The target was an ArsR family transcriptional regulator from a Desulfurococcaceae archaeon.

Target sequence (possibly a single domain): MLEETVINALKELKSATFEDLRKYLREEKKEEFLDIELRRVLTKLLKEGKIEKVPDPRKNKFLFSIRS

Starting antibody Fv, numbered sequentially along each chain: VH: QVQLLESGGKLVKPGGSLRLSCAASGFTYNNGDMIWIRQAPGKGLEWISYIFASTGRKIYADSLMGRFTISRDNAKNSLYLQMNSLRTEDTAVYYCARDNPDLEYPNSNNDDVLHWGQGTLVTVSS VL: DIVMTQSPLSLPVTPGEPASISCRSSQSLLRSKGNSYLEWYLQKPGQSPQLLIYLASYRASGVPDRFSGSGSGTDFTLKISRVEAEDAGVYYCMQYGDYRFTFGGGTKVEIK

The two are predicted to dock like this:
């Protein structure tokens, strides 16, 4: 289940950019998914308040993490 | 914002070949999965092919029967569609597309819209 | 291959009235527990398609509350509770539950 795998990955990574999360899931966890699947899951999890995104000015990118 | 510009569409006779290009440019670009979609005149949308960003794996609609090949050149920010053995039913506007990168960059609007190119017209006729 | 059957093909609607569009897939679109890999798009004349609904029932950012999606597995519905003039265009369902993309044939919504 991609949604559950994303949540578990963010728990392990603490925070991650979209690219870092995609790489981790595809390469470390060997998950097969389309980019659209990951984006829709992240958008759903953000809308449900289960994760948050925070800008990182040093990277000029969002970091995703579990919302406590 | 990412901008996508297709090129290479023209009139081709049945049985011919044609290569389409899609140049990605814009304010920010990242290597994402890329998609070819077509729309025949007066008809609906039809997916053609998909290429994965990280692995380069390629997926095609079954209806193409191996006649089309998707490829990408990340150094040039370009996507290609090689079309062989063209048929009259391949007449369409061909679009490249990708997901909106708004989840990656803080300065973008939070818009979940796919980024589509303007399309390039391929006409297959005697 | 998954076939997407969309109805009606044409839907003339009086402003302020509800509208309903149906999409049926030949195979289940459930890939994860509780998630159907089905989206709804609107293509206005001269424009690229815009996302309305993702995962069958979630509204995309900026989409008005009058749009709602429902259904799971094989049968899906898009409803517009009160159609407005700017809602005119061709509506498509799209599935990606088999690592491929398939669009429905489209529903042309016309404002009378």
């Amino acid at each position: 289940m991609l949604e559950e795998t994303v949540i578990n990955a963010l728990k392990e990574l603490k925070s991650a950019t979209f690219e870092d999360l995609r790489k981790y899931l595809r390469e470390e966890k060997k998950e097969e998914f389309l980019d659209i699947e990951l984006r829709r899951v992240l958008t759903k999890l953000l809308k449900e308040g289960k994760i948050e995104k925070v800008p990182d000015p040093r990277k000029n990118k969002f970091l995703f993490s579990i919302r406590s | 914002q990412v901008q996508l510009l297709e090129s290479g569409g023209k009139l081709v006779k049945p049985g011919g070949s044609l290569r389409l290009s899609c140049a990605a440019s814009g304010f920010t670009y990242n290597n994402g999965d890329m998609i070819w979609i077509r729309q025949a005149p007066g008809k609906g949308l039809e997916w053609i092919s998909y290429i994965f960003a990280s692995t380069g794996r390629k997926i095609y609609a079954d209806s193409l029967m191996g006649r089309f090949t998707i490829s990408r050149d990340n150094a040039k920010n370009s996507l290609y569609l090689q079309m062989n053995s063209l048929r009259t039913e391949d007449t369409a506007v061909y679009y490249c597309a990708r997901d909106n990168p708004d989840l990656e960059y803080p300065n973008s609007n939070n818009d979940d819209v796919l980024h589509w190119g303007q399309g390039t017209l391929v006409t297959v006729s005697s | 291959d998954i076939v997407m059957t969309q109805s009606p093909l044409s839907l003339p609607v009086t402003p302020g009235e509800p509208a309903s569009i149906s999409c049926r897939s030949s195979q289940s679109l459930l890939r994860s527990k509780g998630n159907s890999y089905l989206e709804w798009y609107l293509q206005k004349p001269g424009q690229s398609p815009q996302l309305l609904i993702y995962l069958a029932s979630y509204r995309a950012s900026g989409v008005p509350d009058r749009f709602s999606g429902s259904g799971s597995g094989t049968d899906f519905t898009l409803k517009i509770s009160r159609v407005e003039a700017e809602d005119a265009g061709v509506y498509y369902c799209m599935q990606y539950g088999d690592y491929r993309f398939t669009f429905g044939g489209g529903t042309k919504v016309e404002i009378k």

Every structure and binding outcome described here came from computational prediction, not from measurement.

The first variant was heavy-chain Y50R, in CDR-H2. The tyrosine had rested against target L34 and hydrogen-bonded to the backbone of target D35. As far as binding the target goes, Y50R was predicted to be severely detrimental. The complex could no longer be modelled reliably, so there were no new contacts to read. My inference is that a flexible, charged arginine was a poor replacement for a ring beside an oily leucine. The starting design remained the incumbent, meaning the best design so far.

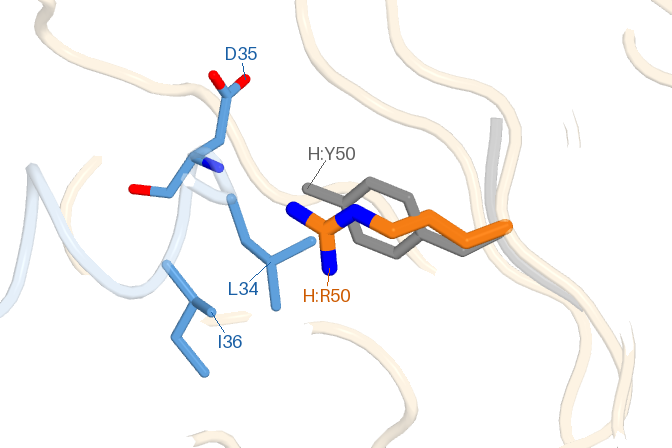
Heavy-chain Y50R laid onto the earlier pose near target L34, D35 and I36, with the old side chain in gray, the new one in orange and target residues in blue. Here and below, any dashes link polar atoms that lie close in one sampled model; some don't hold up in repeat predictions, and the text doesn't count them.

Next came heavy-chain F52D + light-chain Y99R. The CDR-H2 phenylalanine had lain against target R26 and L34, while the CDR-L3 tyrosine had touched target E32 and hydrogen-bonded to its backbone. My read on the pair: probably a gain in predicted affinity, so both were carried forward. Light-chain R99 formed a salt bridge with target E32 and also lay along target L34. Heavy-chain D52 looked less comfortable, close to the like charge of target D35. Nearby, heavy-chain D33 traded its bonds to target R26 and the D35 backbone for target R39 and the I36 backbone, and heavy-chain Y50 picked up target I36. An arginine facing an acid is an appealing explanation, but neither substitution was tried alone.

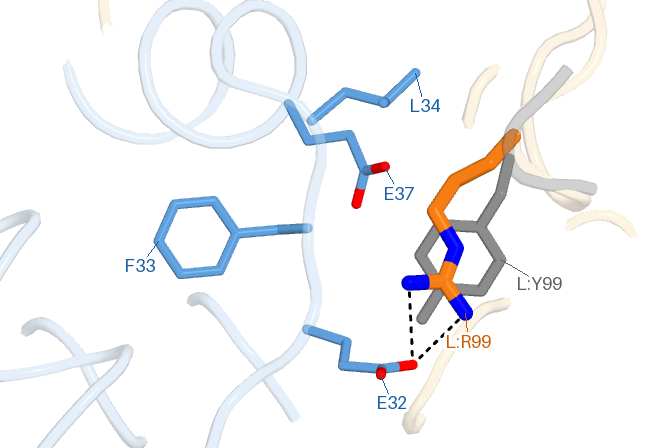
Light-chain Y99R with target E32, F33, L34 and E37.

Heavy-chain V113L changed a CDR-H3 valine that had no consistent contact with the target. In the modelled complex, this variant bound more favorably than the incumbent and replaced it. The leucine reached target R40 and T43, although heavy-chain D33 lost its salt bridge to target R39. Its extra length probably closed a gap against the target helix, where the arginine's hydrocarbon stem and the threonine's methyl group offer nonpolar surface.

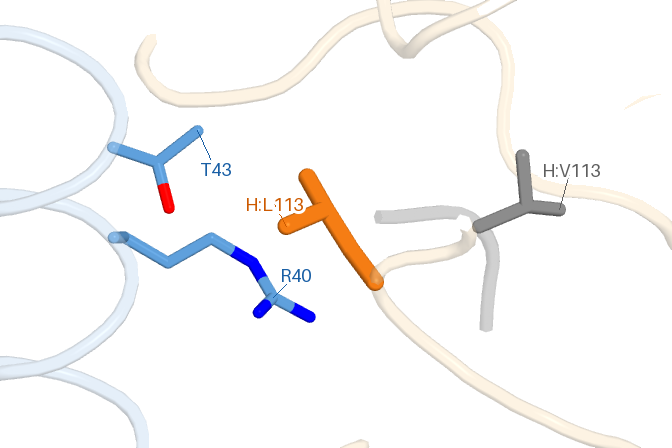
Heavy-chain V113L with target R40 and T43.

Light-chain Y54L altered a framework tyrosine that lay across target R40, T43 and K44. The predicted verdict was that it destabilized binding, and the tyrosine stayed. Leucine kept target R40 and T43 but lost K44. It seems that being hydrophobic was not enough here, and that the ring's length and breadth were needed to span this stretch of helix.

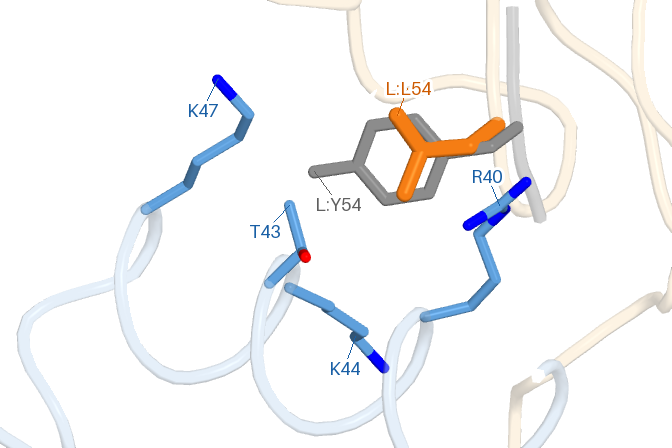
Light-chain Y54L with target R40, T43, K44 and K47.

Heavy-chain Y50S + light-chain R31I replaced the tyrosine now covering target L34 and I36, along with a CDR-L1 arginine salt-bridged to target E37. For binding, the combination was predicted to be very detrimental, and it was dropped. No trustworthy arrangement of the complex emerged. Serine cannot cover what a ring covers, and isoleucine cannot pair with a glutamate, so either could be responsible. The result was at least consistent with Y50R in suggesting that this hydrophobic patch needs the tyrosine.

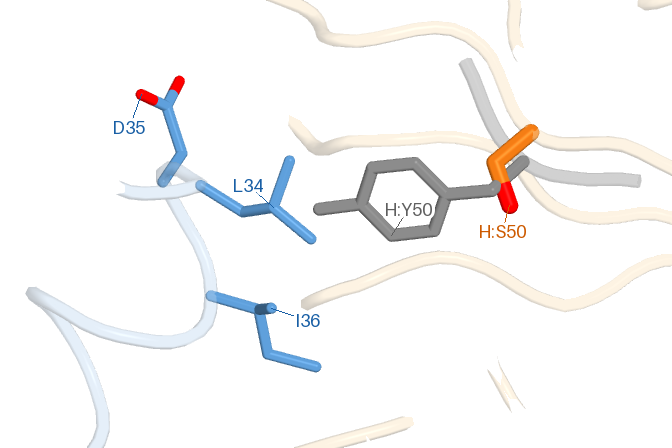
Heavy-chain Y50S with target L34, D35 and I36.

In heavy-chain P106Y + light-chain F101L, the original CDR-H3 proline had nestled against target P55, N60, K61 and F62, and the CDR-L3 phenylalanine against target L34. I read this one as a probable large loss in predicted affinity, leaving the incumbent in place. The new tyrosine touched the same target residues as the proline, but the leucine only grazed target L34, and light-chain R99 lost a salt bridge it had been making to target E37. Thinner coverage of the target leucine may have hurt, as may the loss of proline's rigidity in the loop. The pairing left the two effects inseparable.

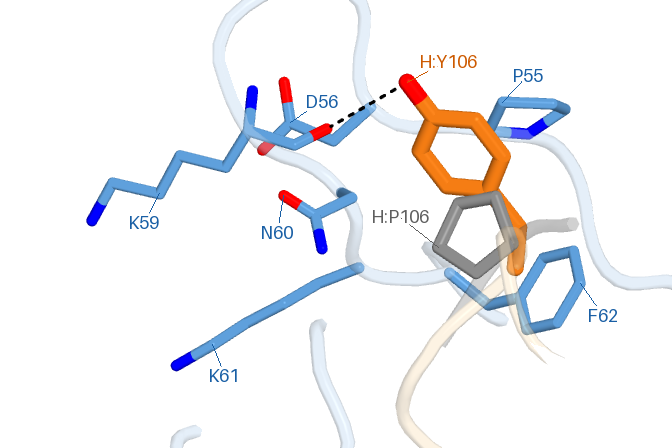
Heavy-chain P106Y with target P55, D56, K59, N60, K61 and F62.

Heavy-chain I59E targeted a CDR-H2 isoleucine that also touched target L34. The modelled variant bound less favorably than the incumbent and was set aside. The glutamate found no lasting partner on the target. Most likely it gave up a useful hydrophobic contact and offered a charge that a leucine side chain could not reward.

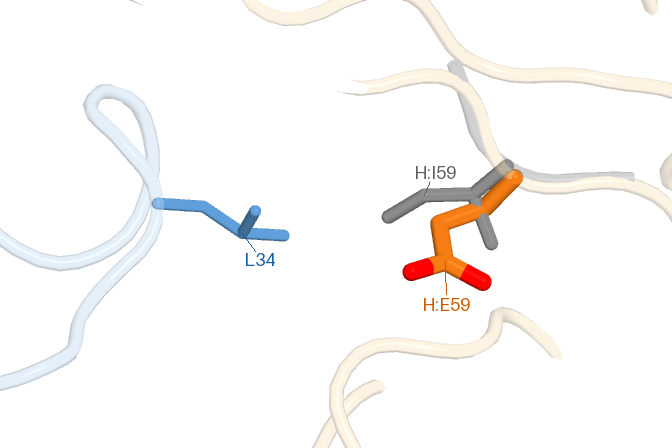
Heavy-chain I59E with target L34.

Heavy-chain G32W replaced a CDR-H1 glycine with no regular target contact. The computed verdict was strongly destabilizing for binding, so the glycine stayed. The tryptophan did not engage the target either. Light-chain Y37 gained a hydrogen bond to target E37, but heavy-chain Y50 lost target I36, heavy-chain D99 lost its salt bridge to target R39, and heavy-chain L113 lost target R40. That spread of losses suggests the bulky ring disturbed the surrounding loops.

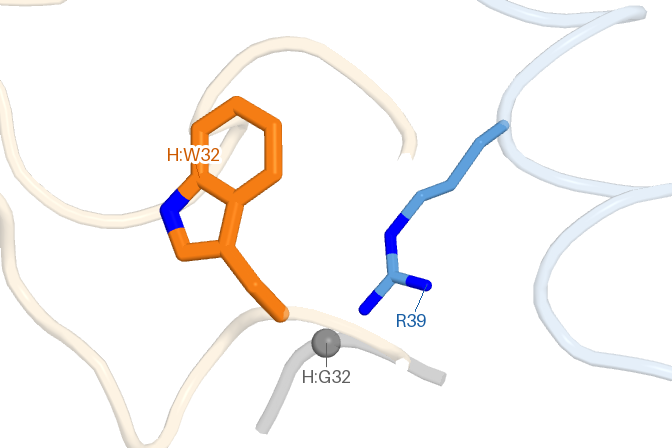
Heavy-chain G32W with target R39.

Light-chain Y37K + L55E changed a CDR-L1 tyrosine resting on target E37 and a CDR-L2 leucine resting on target R40 and K44. Where binding was concerned, the prediction was detrimental, and neither was kept. The lysine did form a salt bridge with target E37, and light-chain Y58 gained contact with target K47. The glutamate, however, only touched target K44, lost R40 and made no salt bridge with either. Perhaps the shape of the original side chains was worth more than matching charges, though the blame could not be divided.

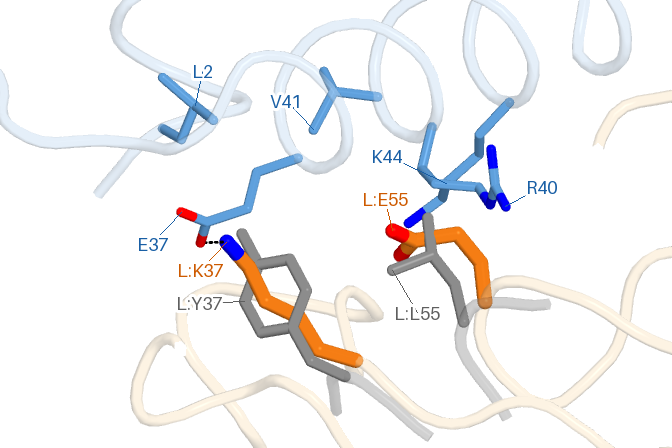
Light-chain L55E and Y37K with target L2, E37, R40, V41 and K44.

Heavy-chain L103Y involved a CDR-H3 leucine in contact with target R39, L42 and F64. My read: probably no real difference in predicted affinity, so the incumbent stood. The tyrosine kept target R39 and lost L42 and F64, while a backbone hydrogen bond to target K53 appeared. The lost hydrophobic contacts and the new polar one may have roughly cancelled.

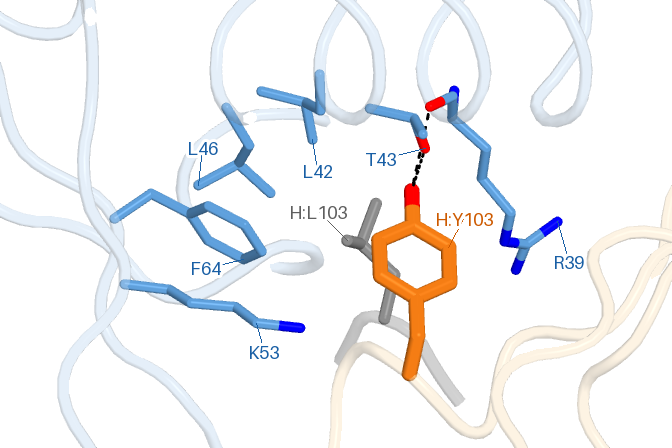
Heavy-chain L103Y with target R39, L42, T43, L46, K53 and F64.

Light-chain Y54K returned to the framework tyrosine spanning target R40, T43 and K44. In the modelled complex it bound far less favorably than the incumbent and was discarded. Lysine retained only target R40. Heavy-chain L113 also lost target R40, and light-chain Y58 stopped resting against target E48. Like leucine, lysine lacked the broad ring, and its positive charge on an already basic surface probably explained why it fared even worse.

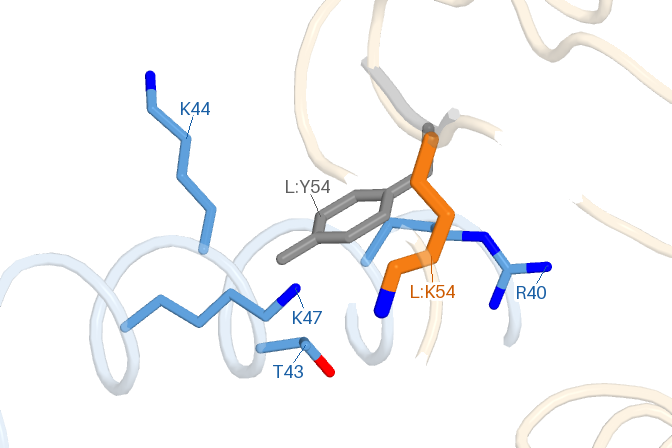
Light-chain Y54K with target R40, T43, K44 and K47.

Heavy-chain L113I + light-chain R99K made conservative changes at previously substituted positions. The leucine had touched target R40 and T43. The arginine had lain against target E32 and L34, with a hydrogen bond to the E32 backbone and salt bridges to target E32 and E37. The verdict from the prediction was destabilizing, and the incumbent was retained. Isoleucine only brushed target R40, while lysine stayed against target E32 and L34 but lost the polar bonds. Heavy-chain D33 regained its salt bridge to target R39, evidently without compensating. Isoleucine branches close to the backbone and lysine lacks arginine's forked hydrogen-bonding tip, so both may have contributed.

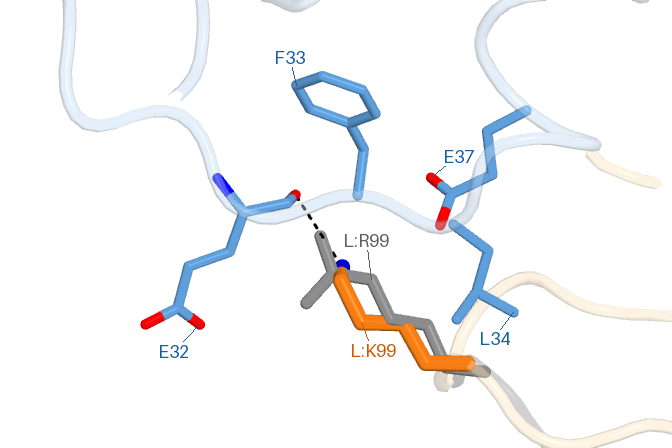
Light-chain R99K with target E32, F33, L34 and E37.

Heavy-chain I59L revisited the isoleucine beside target L34. As far as binding goes, it was predicted to be about neutral, and the isoleucine was kept. Leucine preserved the same contact. Taken with I59E, this suggested that the position needed hydrophobic bulk but was not particular about branching.

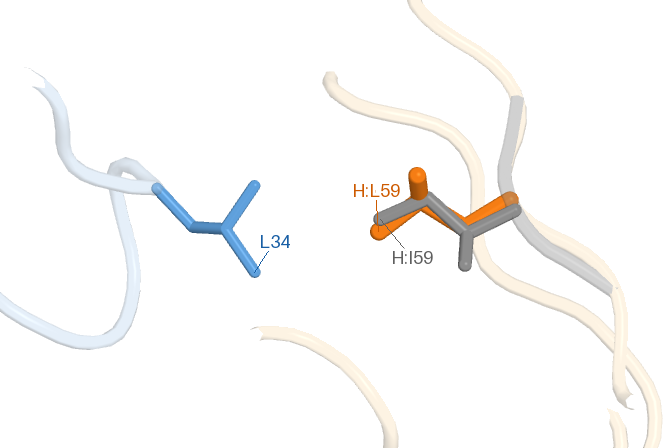
Heavy-chain I59L with target L34.

Light-chain G97V changed a CDR-L3 glycine that made no persistent target contact. I read it as a probable gain in predicted affinity, and it became the incumbent. The valine did not contact the target itself, but heavy-chain D52 gained a hydrogen bond to the backbone of target D35, and heavy-chain R57 formed a salt bridge with target E32. Valine may have steadied its loop and subtly shifted the fit, though the contacts did not show how.

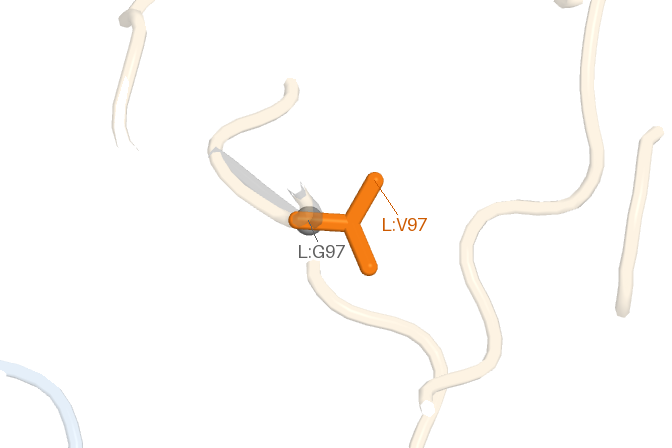
Light-chain G97V, with no target residue close enough to be drawn.

Light-chain S32F replaced a CDR-L1 serine that had no stable hold on the target. The modelled variant bound much less favorably than the incumbent, which stayed. The phenylalanine reached target M1, while heavy-chain D52 exchanged its hydrogen bond to the target D35 backbone for a salt bridge with target R26. The ring may have nudged the target out of position in return for contact with a probably mobile terminus, but the contacts did not account well for so large a loss.

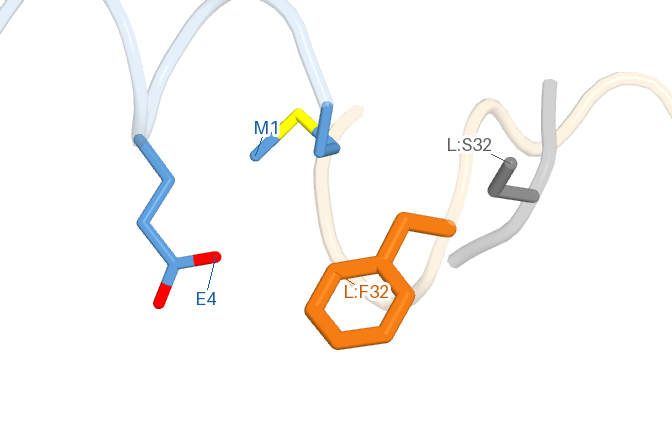
Light-chain S32F with target M1 and E4.

Heavy-chain N31Q + light-chain Y37K changed a CDR-H1 asparagine that had a backbone hydrogen bond to target R39, and the tyrosine resting on target E37. The predicted verdict was strongly destabilizing, and neither was carried forward. Glutamine lost touch with the target, while lysine again formed a salt bridge to target E37. Heavy-chain D33 and Y50 both lost target I36, and heavy-chain D52 again swapped the target D35 backbone for R26. Y37K was never isolated, but its salt bridge had failed to rescue either variant that carried it.

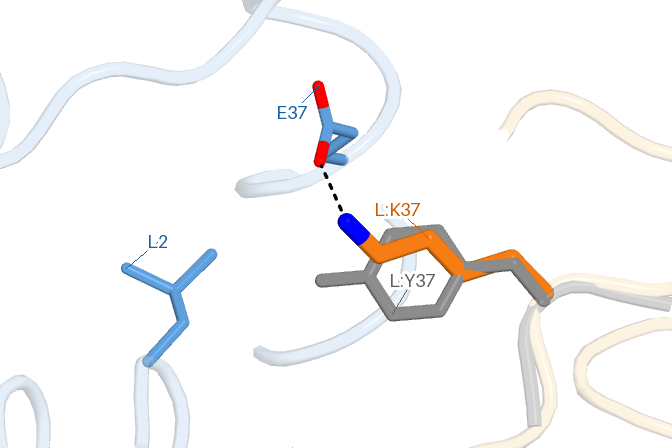
Light-chain Y37K with target L2 and E37.

The best design overall carried heavy-chain F52D + V113L and light-chain G97V + Y99R. It was predicted to bind far better than the starting design, with a confidently modelled interface.

Its sequence: VH: QVQLLESGGKLVKPGGSLRLSCAASGFTYNNGDMIWIRQAPGKGLEWISYIDASTGRKIYADSLMGRFTISRDNAKNSLYLQMNSLRTEDTAVYYCARDNPDLEYPNSNNDDLLHWGQGTLVTVSS VL: DIVMTQSPLSLPVTPGEPASISCRSSQSLLRSKGNSYLEWYLQKPGQSPQLLIYLASYRASGVPDRFSGSGSGTDFTLKISRVEAEDAGVYYCMQYVDRRFTFGGGTKVEIK

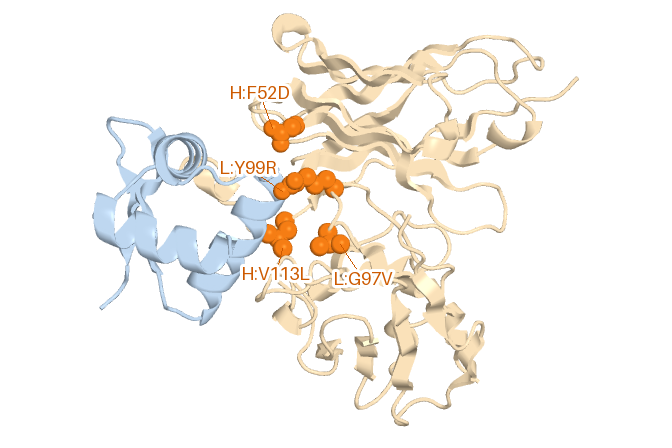
The whole final complex, with the target in pale blue, the binder in pale orange and the side chains that differ from the start as orange spheres.

The predictions favored hydrophobic coverage of target L34 and I36, centered on heavy-chain Y50 and supported by light-chain F101 and an isoleucine or leucine at heavy-chain 59. On the neighboring acids, target E32 and E37, they favored designs with arginines at light-chain 31 and 99, although neither position was tested alone. Heavy-chain R57 also paired with target E32.

Along the helix bearing target R40, T43 and K44, the preference was for broad or well-reaching side chains: tyrosine at light-chain 54, leucine at heavy-chain 113 and possibly leucine at light-chain 55. The best design met target R39 and R40 with acids at heavy-chain 99 and 104 and light-chain 39, and set heavy-chain P106 against the target's strands. Heavy-chain 103 tolerated leucine or tyrosine, and light-chain 97 did better with valine than glycine despite not touching the target.

The predictions argued against charge beside target L34 at heavy-chain 50 or 59, lysine at light-chain 54, and large aromatics at heavy-chain 32 or light-chain 32. They also gave no support for trading the well-seated light-chain Y37 for a salt bridge.